The target is a HTH merR-type domain-containing protein from Enterococcus, and the sequence used here may be only one domain of it. MerR-type proteins are typically transcription regulators that bind DNA through a helix-turn-helix. The binder is a nanobody, a single antibody domain that usually grips its target with three loops, CDR1, CDR2 and CDR3. Every structure and every outcome below is a computer prediction; nothing has been measured at the bench.

Target sequence: MVTIKQIAEQFGVTAHTIRFYEKEKLIAIPRNERGIRDFDEQAVNRMKTILHYRNVGMSLEDIRQVLAHSNDHNFSLNVLARTKDELDRKIEELEETRSYLYRKIAIHKELAEKENLEKLDNEEHAPIHKAE

Starting nanobody sequence, the first template: QVQLQESGGGLVQPGGSLRLSCAASGSIFSAKGVGWYRQAPGKQREPVAISGRGGIINYAEPVKGRFTISRDNAQNKVYLQMNSLKPEDTAVYYCWLESRRTGEDSWGQGTQVTVSS

The two are predicted to dock like this:
């Protein structure tokens, strides 16, 4: 028997997340005779697919549609293309954010270097004068 | 066991906003997941927002775009910002946390949210 707890641990998610995906009808999970979730191979593979699509930023509604149209590759390509465009835009935004941060670091490095040189100069020649 | 205490509930008019807070007695940074559930009278408790793996957040469809979950790891608090509130949002709201170390769920006692004219 493969329990929801074992699957949650295997995929690094909470059982709450798995039950949420089941409630949203993204996955059908068999029950044993006691009513306890017992993952078969199909449910495990479905869980992998859902998590991979979530990791690339696909919305739950888009995942539902792709899974519902699994035999329509043009439909899936359309959704994946939109997902790619969204991801590419986010990467560009992060690259801009990183560039801003690098500029700030460079500015503060330069100011700190000047500050440190002034401290060394003051220790050697303080308080007489700074034109040498 | 981590103990959870919700606050910030109350009575609000339709279209209003509330911010729920959940204070944890232990680290939320090390939690496997944190989130909010709600239970309306006569209904089963249902998920509202689940914050888990890799920064992935799942919102229930009726609240998507209106509610935002967030954390303050330094203060060990979890928040639910609720905007554009509707009468259908009337429920007791529960904070939960799943421990990474034990795998055990912790639940708060709940805070009442009532949206009414």
């Amino acid at each position: 028997m493969v329990t929801i707890k074992q699957i949650a641990e295997q995929f690094g998610v909470t059982a709450h997340t798995i039950r949420f995906y089941e409630k949203e009808k993204l996955i059908a999970i068999p029950r044993n005779e006691r009513g306890i979730r017992d993952f078969d191979e199909q449910a495990v593979n479905r869980m992998k697919t859902i998590l991979h699509y979530r990791n690339v930023g696909m919305s739950l509604e888009d995942i539902r549609q792709v899974l519902a149209h699994s035999n329509d590759h043009n439909f899936s390509l359309n959704v994946l293309a939109r997902t790619k465009d969204e991801l590419d835009r986010k990467i560009e935004e992060l690259e801009e954010t990183r560039s801003y941060l690098y500029r700030k670091i460079a500015i503060h490095k330069e100011l700190a270097e000047k500050e440190n040189l002034e401290k060394l100069d003051n220790e050697e020649h303080a308080p007489i004068h700074k034109a040498e | 066991q981590v103990q959870l205490q919700e606050s910030g509930g109350g009575l609000v008019q339709p279209g209003g906003s509330l911010r729920l807070s959940c204070a944890a007695s232990g680290s939320i940074f090390s939690a496997k997941g944190v989130g909010w559930y709600r239970q309306a009278p006569g209904k089963q408790r249902e998920p509202v927002a689940i914050s888990g793996r890799g920064g992935i957040i799942n919102y229930a469809e009726p609240v998507k775009g209106r509610f935002t979950i967030s954390r303050d790891n330094a203060q060990n608090k979890v928040y639910l910002q609720m905007n554009s509130l509707k009468p259908e949002d009337t429920a007791v709201y529960y904070c939960w946390l799943e421990s990474r170390r034990t795998g055990e769920d912790s639940w708060g006692q709940g805070t009442q949210v009532t949206v009414s004219s």

Residues are numbered sequentially along each chain, not by an antibody scheme. The site on the target has two parts. One runs from Lys5 to Lys23, helical except for a loop at Gly12, Val13 and Thr14. The other runs from Leu51 to Leu60, mostly helix. Together they offer a mixed surface: greasy and aromatic at Phe20 and Tyr21, polar at Thr14 and His16, positive at Arg54 and negative at Glu9.

Each variant below changes the current template, the best design so far.

### Variant 1: positions 32 and 57

Problem: Lys32 sits in CDR1 and Ile57 in CDR2. What happens with glutamine in place of Lys32 and tryptophan in place of Ile57?

Solution: The variant is less likely to bind, by the model, and the template stays. In the template, the Lys32 side chain hydrogen-bonds to the backbone of the target's Val13 and rests against Val13 and Thr14. Gln32 keeps only the Thr14 contact. Residue 57 holds its backbone hydrogen bond to the target's Arg54 despite the much larger side chain, and the binder's Ser51 gains one to Thr17. Losing lysine's hold on Val13 probably hurts, though the tryptophan may share the blame.

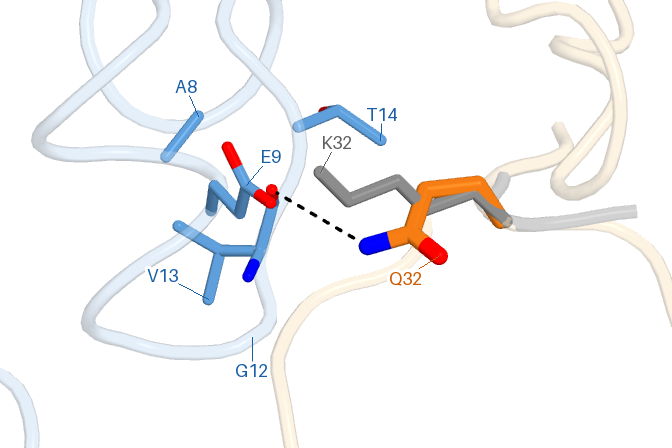
Glutamine in place of Lys32, with the old side chain in gray, the new one in orange, and the target's Ala8, Glu9, Gly12, Val13 and Thr14 in blue. These views use one predicted model apiece and draw its polar contacts as dashes; the text counts only contacts that most of the models share.

### Variant 2: positions 32 and 53

Problem: Arginine is also long and positively charged. Can it stand in place of Lys32, while threonine takes the place of Arg53 in CDR2?

Solution: A large predicted loss follows, so the template is unchanged. Lys32 has the Val13 and Thr14 contacts already described, and Arg53 lies against Val13 as well. The model can't place this variant dependably, so its new contacts are unknown. Charge alone apparently doesn't rescue position 32 here, but the swap at 53 can't be separated from it.

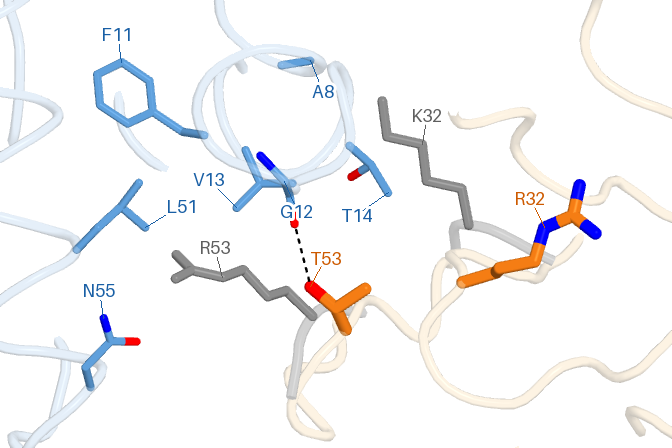
Arginine in place of Lys32 and threonine in place of Arg53, near the target's Ala8, Phe11, Gly12, Val13, Thr14, Leu51 and Asn55.

### Variant 3: positions 96 and 98

Problem: Two conservative swaps fall in CDR3: phenylalanine in place of Trp96, still aromatic but smaller, and aspartate in place of Glu98, still negative but shorter. Is the resemblance close enough?

Solution: No; the pair is predicted to destabilize the complex badly, and the template remains. Trp96 normally covers the target's Thr14 and His16, while Glu98 also leans on Thr14. No trustworthy arrangement emerges for the variant. Both new side chains are smaller, so lost contact surface is a plausible reason, with no way to say which swap matters more.

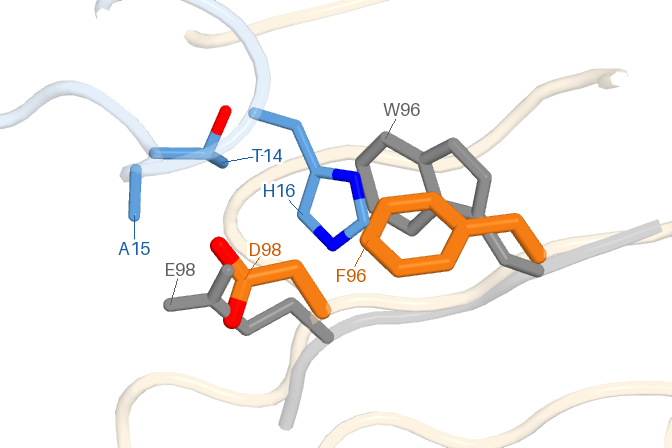
Phenylalanine in place of Trp96 and aspartate in place of Glu98, laid onto the earlier design's pose beside the target's Thr14, Ala15 and His16.

### Variant 4: positions 34 and 99

Problem: What do leucine in place of Val34, in CDR1, and aspartate in place of Ser99, in CDR3, do to the design?

Solution: Together they are expected to enhance affinity, and this variant becomes the new template. Neither residue has a steady contact with the target, before or after. The contacts therefore don't explain the gain, and the two swaps can't be told apart.

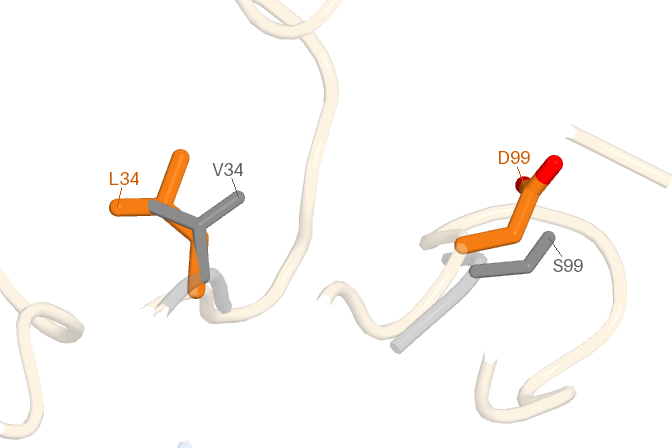
Leucine in place of Val34 and aspartate in place of Ser99, with no target residue close enough to be drawn.

### Variant 5: positions 32 and 59

Problem: Serine is small and uncharged. How does the new template fare with serine in place of both Lys32 and Tyr59, the latter in CDR2?

Solution: It is less likely to bind, by the model, and isn't carried forward. Lys32 gives up its hydrogen bond to Val13's backbone, and Ser32 only grazes Thr14. Tyr59 has little to lose: it brushes the target's Phe20, and Ser59 brushes Phe20 and Leu60. The likelier cost is at position 32, where serine is too short to replace lysine's reach.

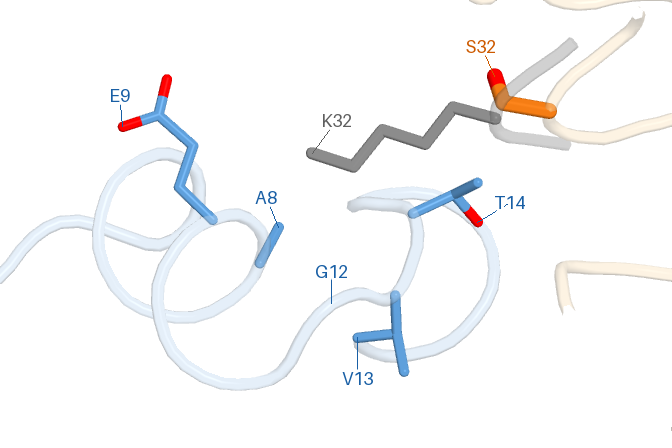
Serine in place of Lys32, near the target's Ala8, Glu9, Gly12, Val13 and Thr14.

### Variant 6: positions 57 and 105

Problem: Leucine in place of Ile57 merely rearranges a greasy side chain. Valine in place of Asp105, in CDR3, removes a charge. What does the pair do?

Solution: Affinity is expected to drop sharply, and the template stands. Asp105 hydrogen-bonds to the target's His16 and rests against it; Ile57 contributes its backbone bond to Arg54. The variant's own pose is too uncertain to read. Since valine's side chain can't form a hydrogen bond, losing the one to His16 is a reasonable suspicion, not a proven cause.

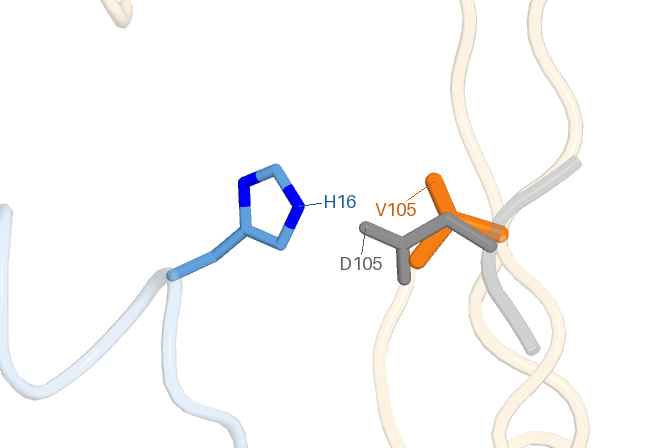
Valine in place of Asp105, beside the target's His16.

### Variant 7: positions 58 and 105

Problem: Now glutamine, polar but uncharged, comes in place of Asp105, with methionine in place of Asn58 in CDR2. Does keeping some polarity at 105 help?

Solution: Not in this pairing, which brings another large predicted loss and leaves the template as it is. Asn58 hydrogen-bonds to the target's Tyr21 and Arg54 and lies against Phe20 and Tyr21, while Asp105 serves His16. Again the model offers no reliable pose. Methionine can't supply asparagine's side-chain hydrogen bonds, which may account for part of the damage.

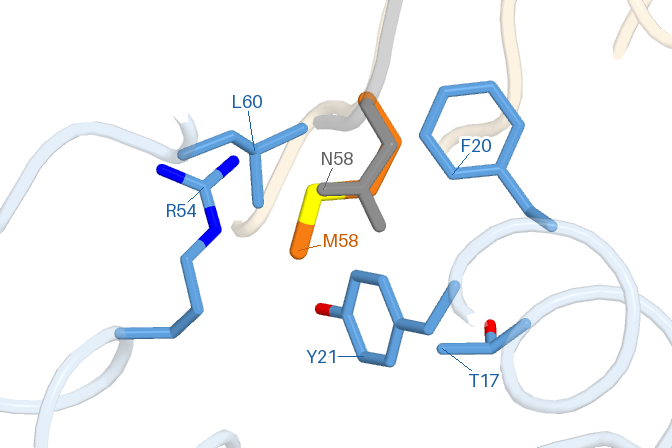
Methionine in place of Asn58, laid onto the earlier design's pose near the target's Thr17, Phe20, Tyr21, Arg54 and Leu60.

### Variant 8: positions 50 and 56

Problem: Both positions are greasy residues of CDR2. What follows from aspartate in place of Ile50 and leucine in place of Ile56?

Solution: The complex is predicted to be strongly destabilized, and the template holds its place. Ile50 covers the target's His16 and Phe20; Asp50 trades both for a hydrogen bond to Thr17. Leu56 keeps Arg54 but loses Asn55. Elsewhere, Arg53 gains a hydrogen bond to Phe11's backbone and Asn58 touches Leu60 but loses its bond to Tyr21. The binder's Glu61 also ends up near the target's own Glu61, like charge facing like. Putting a charge where a greasy side chain met Phe20 is probably a main cost.

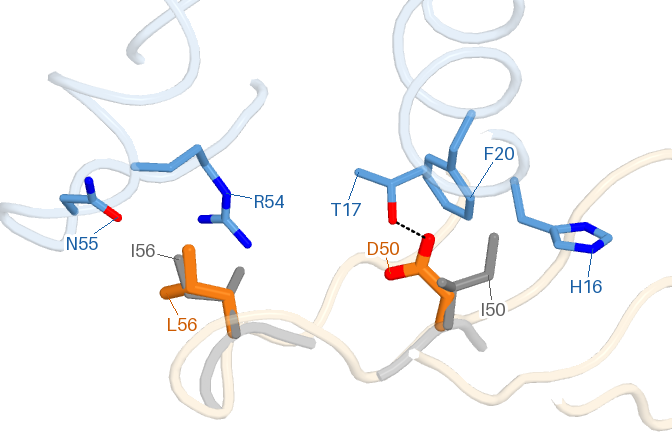
Aspartate in place of Ile50 and leucine in place of Ile56, near the target's His16, Thr17, Phe20, Arg54 and Asn55.

### Variant 9: positions 58 and 100

Problem: Aspartate in place of Asn58 is nearly the same size but adds a negative charge. Tyrosine comes in place of Arg100, in CDR3. What does the model make of them?

Solution: It sees a gain, with the variant more likely to bind, and it becomes the new template. Asp58 keeps Phe20, Tyr21 and the hydrogen bond to Tyr21, adds contact with Leu60, and forms a salt bridge with the target's Arg54. Glu98 gains a hydrogen bond to Thr14. Residue 100 has no steady contact either way. Opposite charges meeting at Arg54 are a natural explanation, though Tyr100 may also contribute.

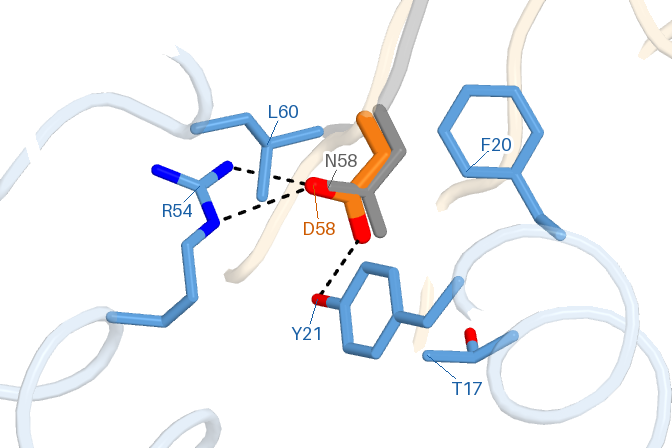
Aspartate in place of Asn58, near the target's Thr17, Phe20, Tyr21, Arg54 and Leu60.

### Variant 10: positions 58 and 96

Problem: What if asparagine returns in place of Asp58, while arginine comes in place of Trp96?

Solution: The result is far less likely to bind, by the model, so Asp58 and Trp96 stay in the template. At stake are the salt bridge to Arg54 and Trp96's contact with His16. The new pose isn't clear enough to show what replaces them. Because asparagine at 58 also occurs in earlier, better-ranked designs, the loss of the broad aromatic at 96 looks the likelier culprit.

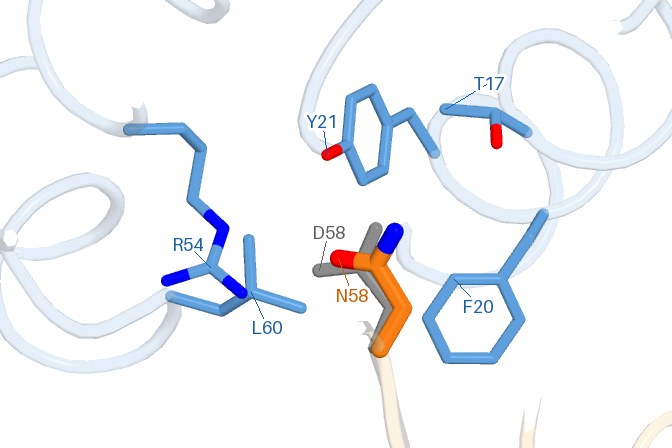
Asparagine in place of Asp58, laid onto the earlier design's pose near the target's Thr17, Phe20, Tyr21, Arg54 and Leu60.

### Variant 11: positions 57 and 58

Problem: Suppose the charge at 58 is reversed, with arginine in place of Asp58, and tyrosine comes in place of Ile57. How does the complex respond?

Solution: A severe loss is predicted, and the template doesn't change. Asp58 pairs with Arg54, whereas Arg58 would bring a second positive charge to the same place. That repulsion is a likely reason, although the model gives no dependable pose and Tyr57 could add to the trouble.

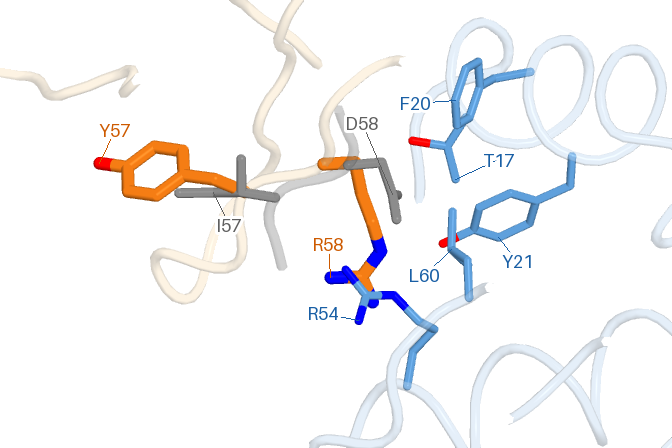
Arginine in place of Asp58 and tyrosine in place of Ile57, laid onto the earlier design's pose near the target's Thr17, Phe20, Tyr21, Arg54 and Leu60.

### Variant 12: positions 58 and 59

Problem: Does arginine in place of Asp58 fare differently when arginine also comes in place of Tyr59?

Solution: It doesn't; affinity is again expected to fall steeply, and the template is kept. Tyr59 only skims Phe20, so most of the known contacts at risk belong to Asp58. The variant's placement is unreliable, but like charges near Arg54 remain a fitting inference.

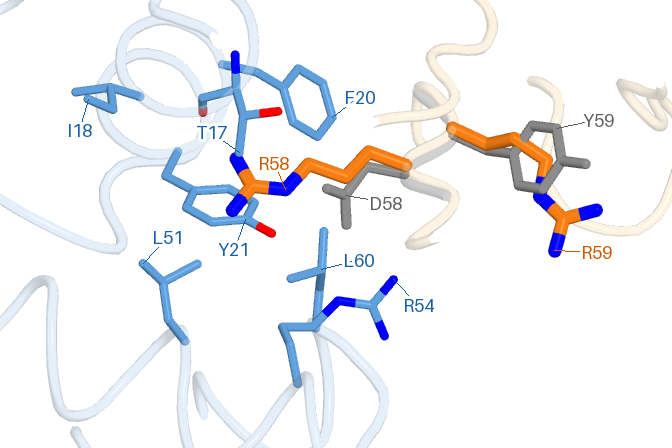
Arginine in place of both Asp58 and Tyr59, laid onto the earlier design's pose near the target's Thr17, Ile18, Phe20, Tyr21, Leu51, Arg54 and Leu60.

### Variant 13: positions 33 and 50

Problem: Gly33, in CDR1, has no side chain to offer. Does glutamate in its place help, alongside leucine in place of Ile50?

Solution: The pair is predicted to destabilize the complex strongly, and the template survives. Yet Glu33 gains hydrogen bonds to the target's Thr14 and Thr17, where Gly33 only grazes Thr14. Against that, Leu50 keeps Phe20 but loses His16, Glu98 loses its bond to Thr14, and the binder's Glu61 comes near the target's Glu24. New bonds evidently don't guarantee a better prediction; the losses around them may outweigh them.

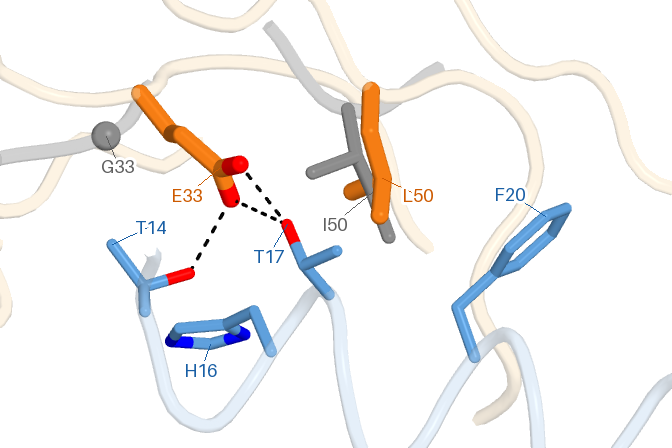
Glutamate in place of Gly33 and leucine in place of Ile50, near the target's Thr14, His16, Thr17 and Phe20.

### Variant 14: positions 33 and 50

Problem: Would a gentler change at 33, alanine in place of Gly33, work with a bulkier phenylalanine in place of Ile50?

Solution: The model predicts a heavy loss here too, and the template carries on. Ile50's contacts with His16 and Phe20 are the main ones at risk, but no firm pose shows their fate. Phenylalanine is greasy like isoleucine, so size or shape may be the problem; alanine at 33 can't be excluded.

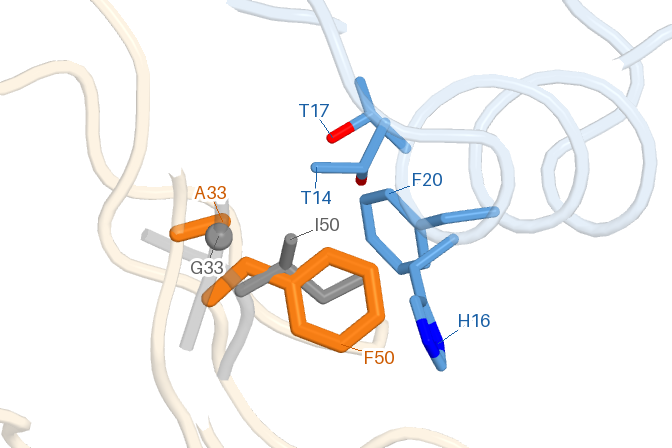
Alanine in place of Gly33 and phenylalanine in place of Ile50, near the target's Thr14, His16, Thr17 and Phe20.

### Variant 15: positions 53 and 100

Problem: Glycine in place of Arg53 strips away a long charged side chain, and arginine comes back in place of Tyr100. What is the effect?

Solution: The variant is predicted to stabilize the complex, and it becomes the template. Residue 53 just touches the target's Gly12 before and after, and residue 100 still has no steady contact. Nearby, Gly52 gains a backbone-to-backbone hydrogen bond with Thr14, while Glu98 loses its own bond there. The new backbone bond may help, but the contacts don't settle which swap matters.

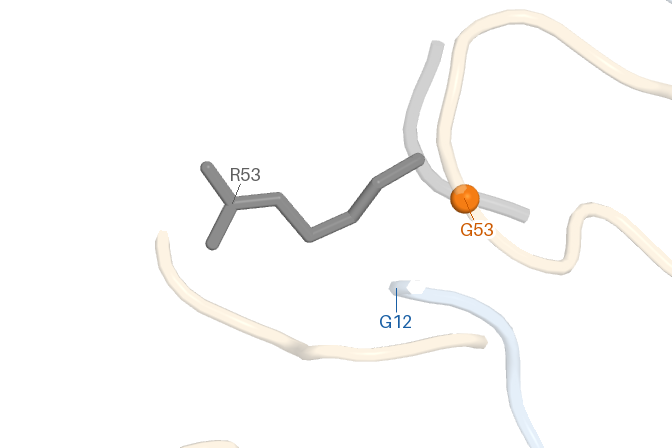
Glycine in place of Arg53, near the target's Gly12.

### The best design

The last template is the overall best, and by the model far more likely to bind than the starting design. It differs from the start by Leu34, Gly53, Asp58 and Asp99; position 100 is arginine again. Its predicted interface, held with moderate confidence, also shows Lys32 in a salt bridge with the target's Glu9.

Final nanobody sequence: QVQLQESGGGLVQPGGSLRLSCAASGSIFSAKGLGWYRQAPGKQREPVAISGGGGIIDYAEPVKGRFTISRDNAQNKVYLQMNSLKPEDTAVYYCWLEDRRTGEDSWGQGTQVTVSS

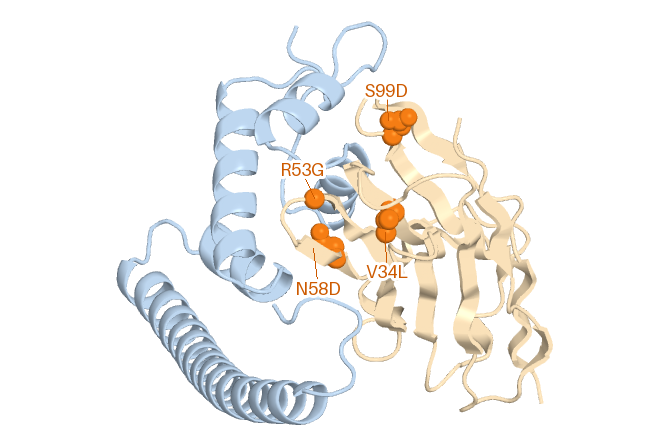
The whole final complex, with the target in pale blue, the binder in pale orange, and the side chains that differ from the start as orange spheres.

### What this target wants from a binder

The predictions favor a negative side chain at 58, facing Arg54 and Tyr21. Asparagine is tolerated in earlier templates, but arginine fares badly in both pairings. At 50 they favor isoleucine against His16 and Phe20: aspartate, leucine and phenylalanine all accompany large losses, each with a partner swap. Trp96 and Asp105 look important around His16, and no replacement tried at either does well, though none is tested alone.

At 32, lysine is the safest choice near Thr14 and Glu9, since glutamine, serine and arginine all come with losses. Position 57 reaches Arg54 through its backbone, yet every side-chain swap there coincides with a loss, so isoleucine is best left alone. Glycine suits 53 in the best design, and keeping it at 33 is prudent.

What to avoid is positive charge beside Arg54, a charged residue in the greasy patch at 50, and binder glutamates crowding the target's own. The gains involving 34, 99 and 100 come without direct contacts, so they offer no clear chemical rule.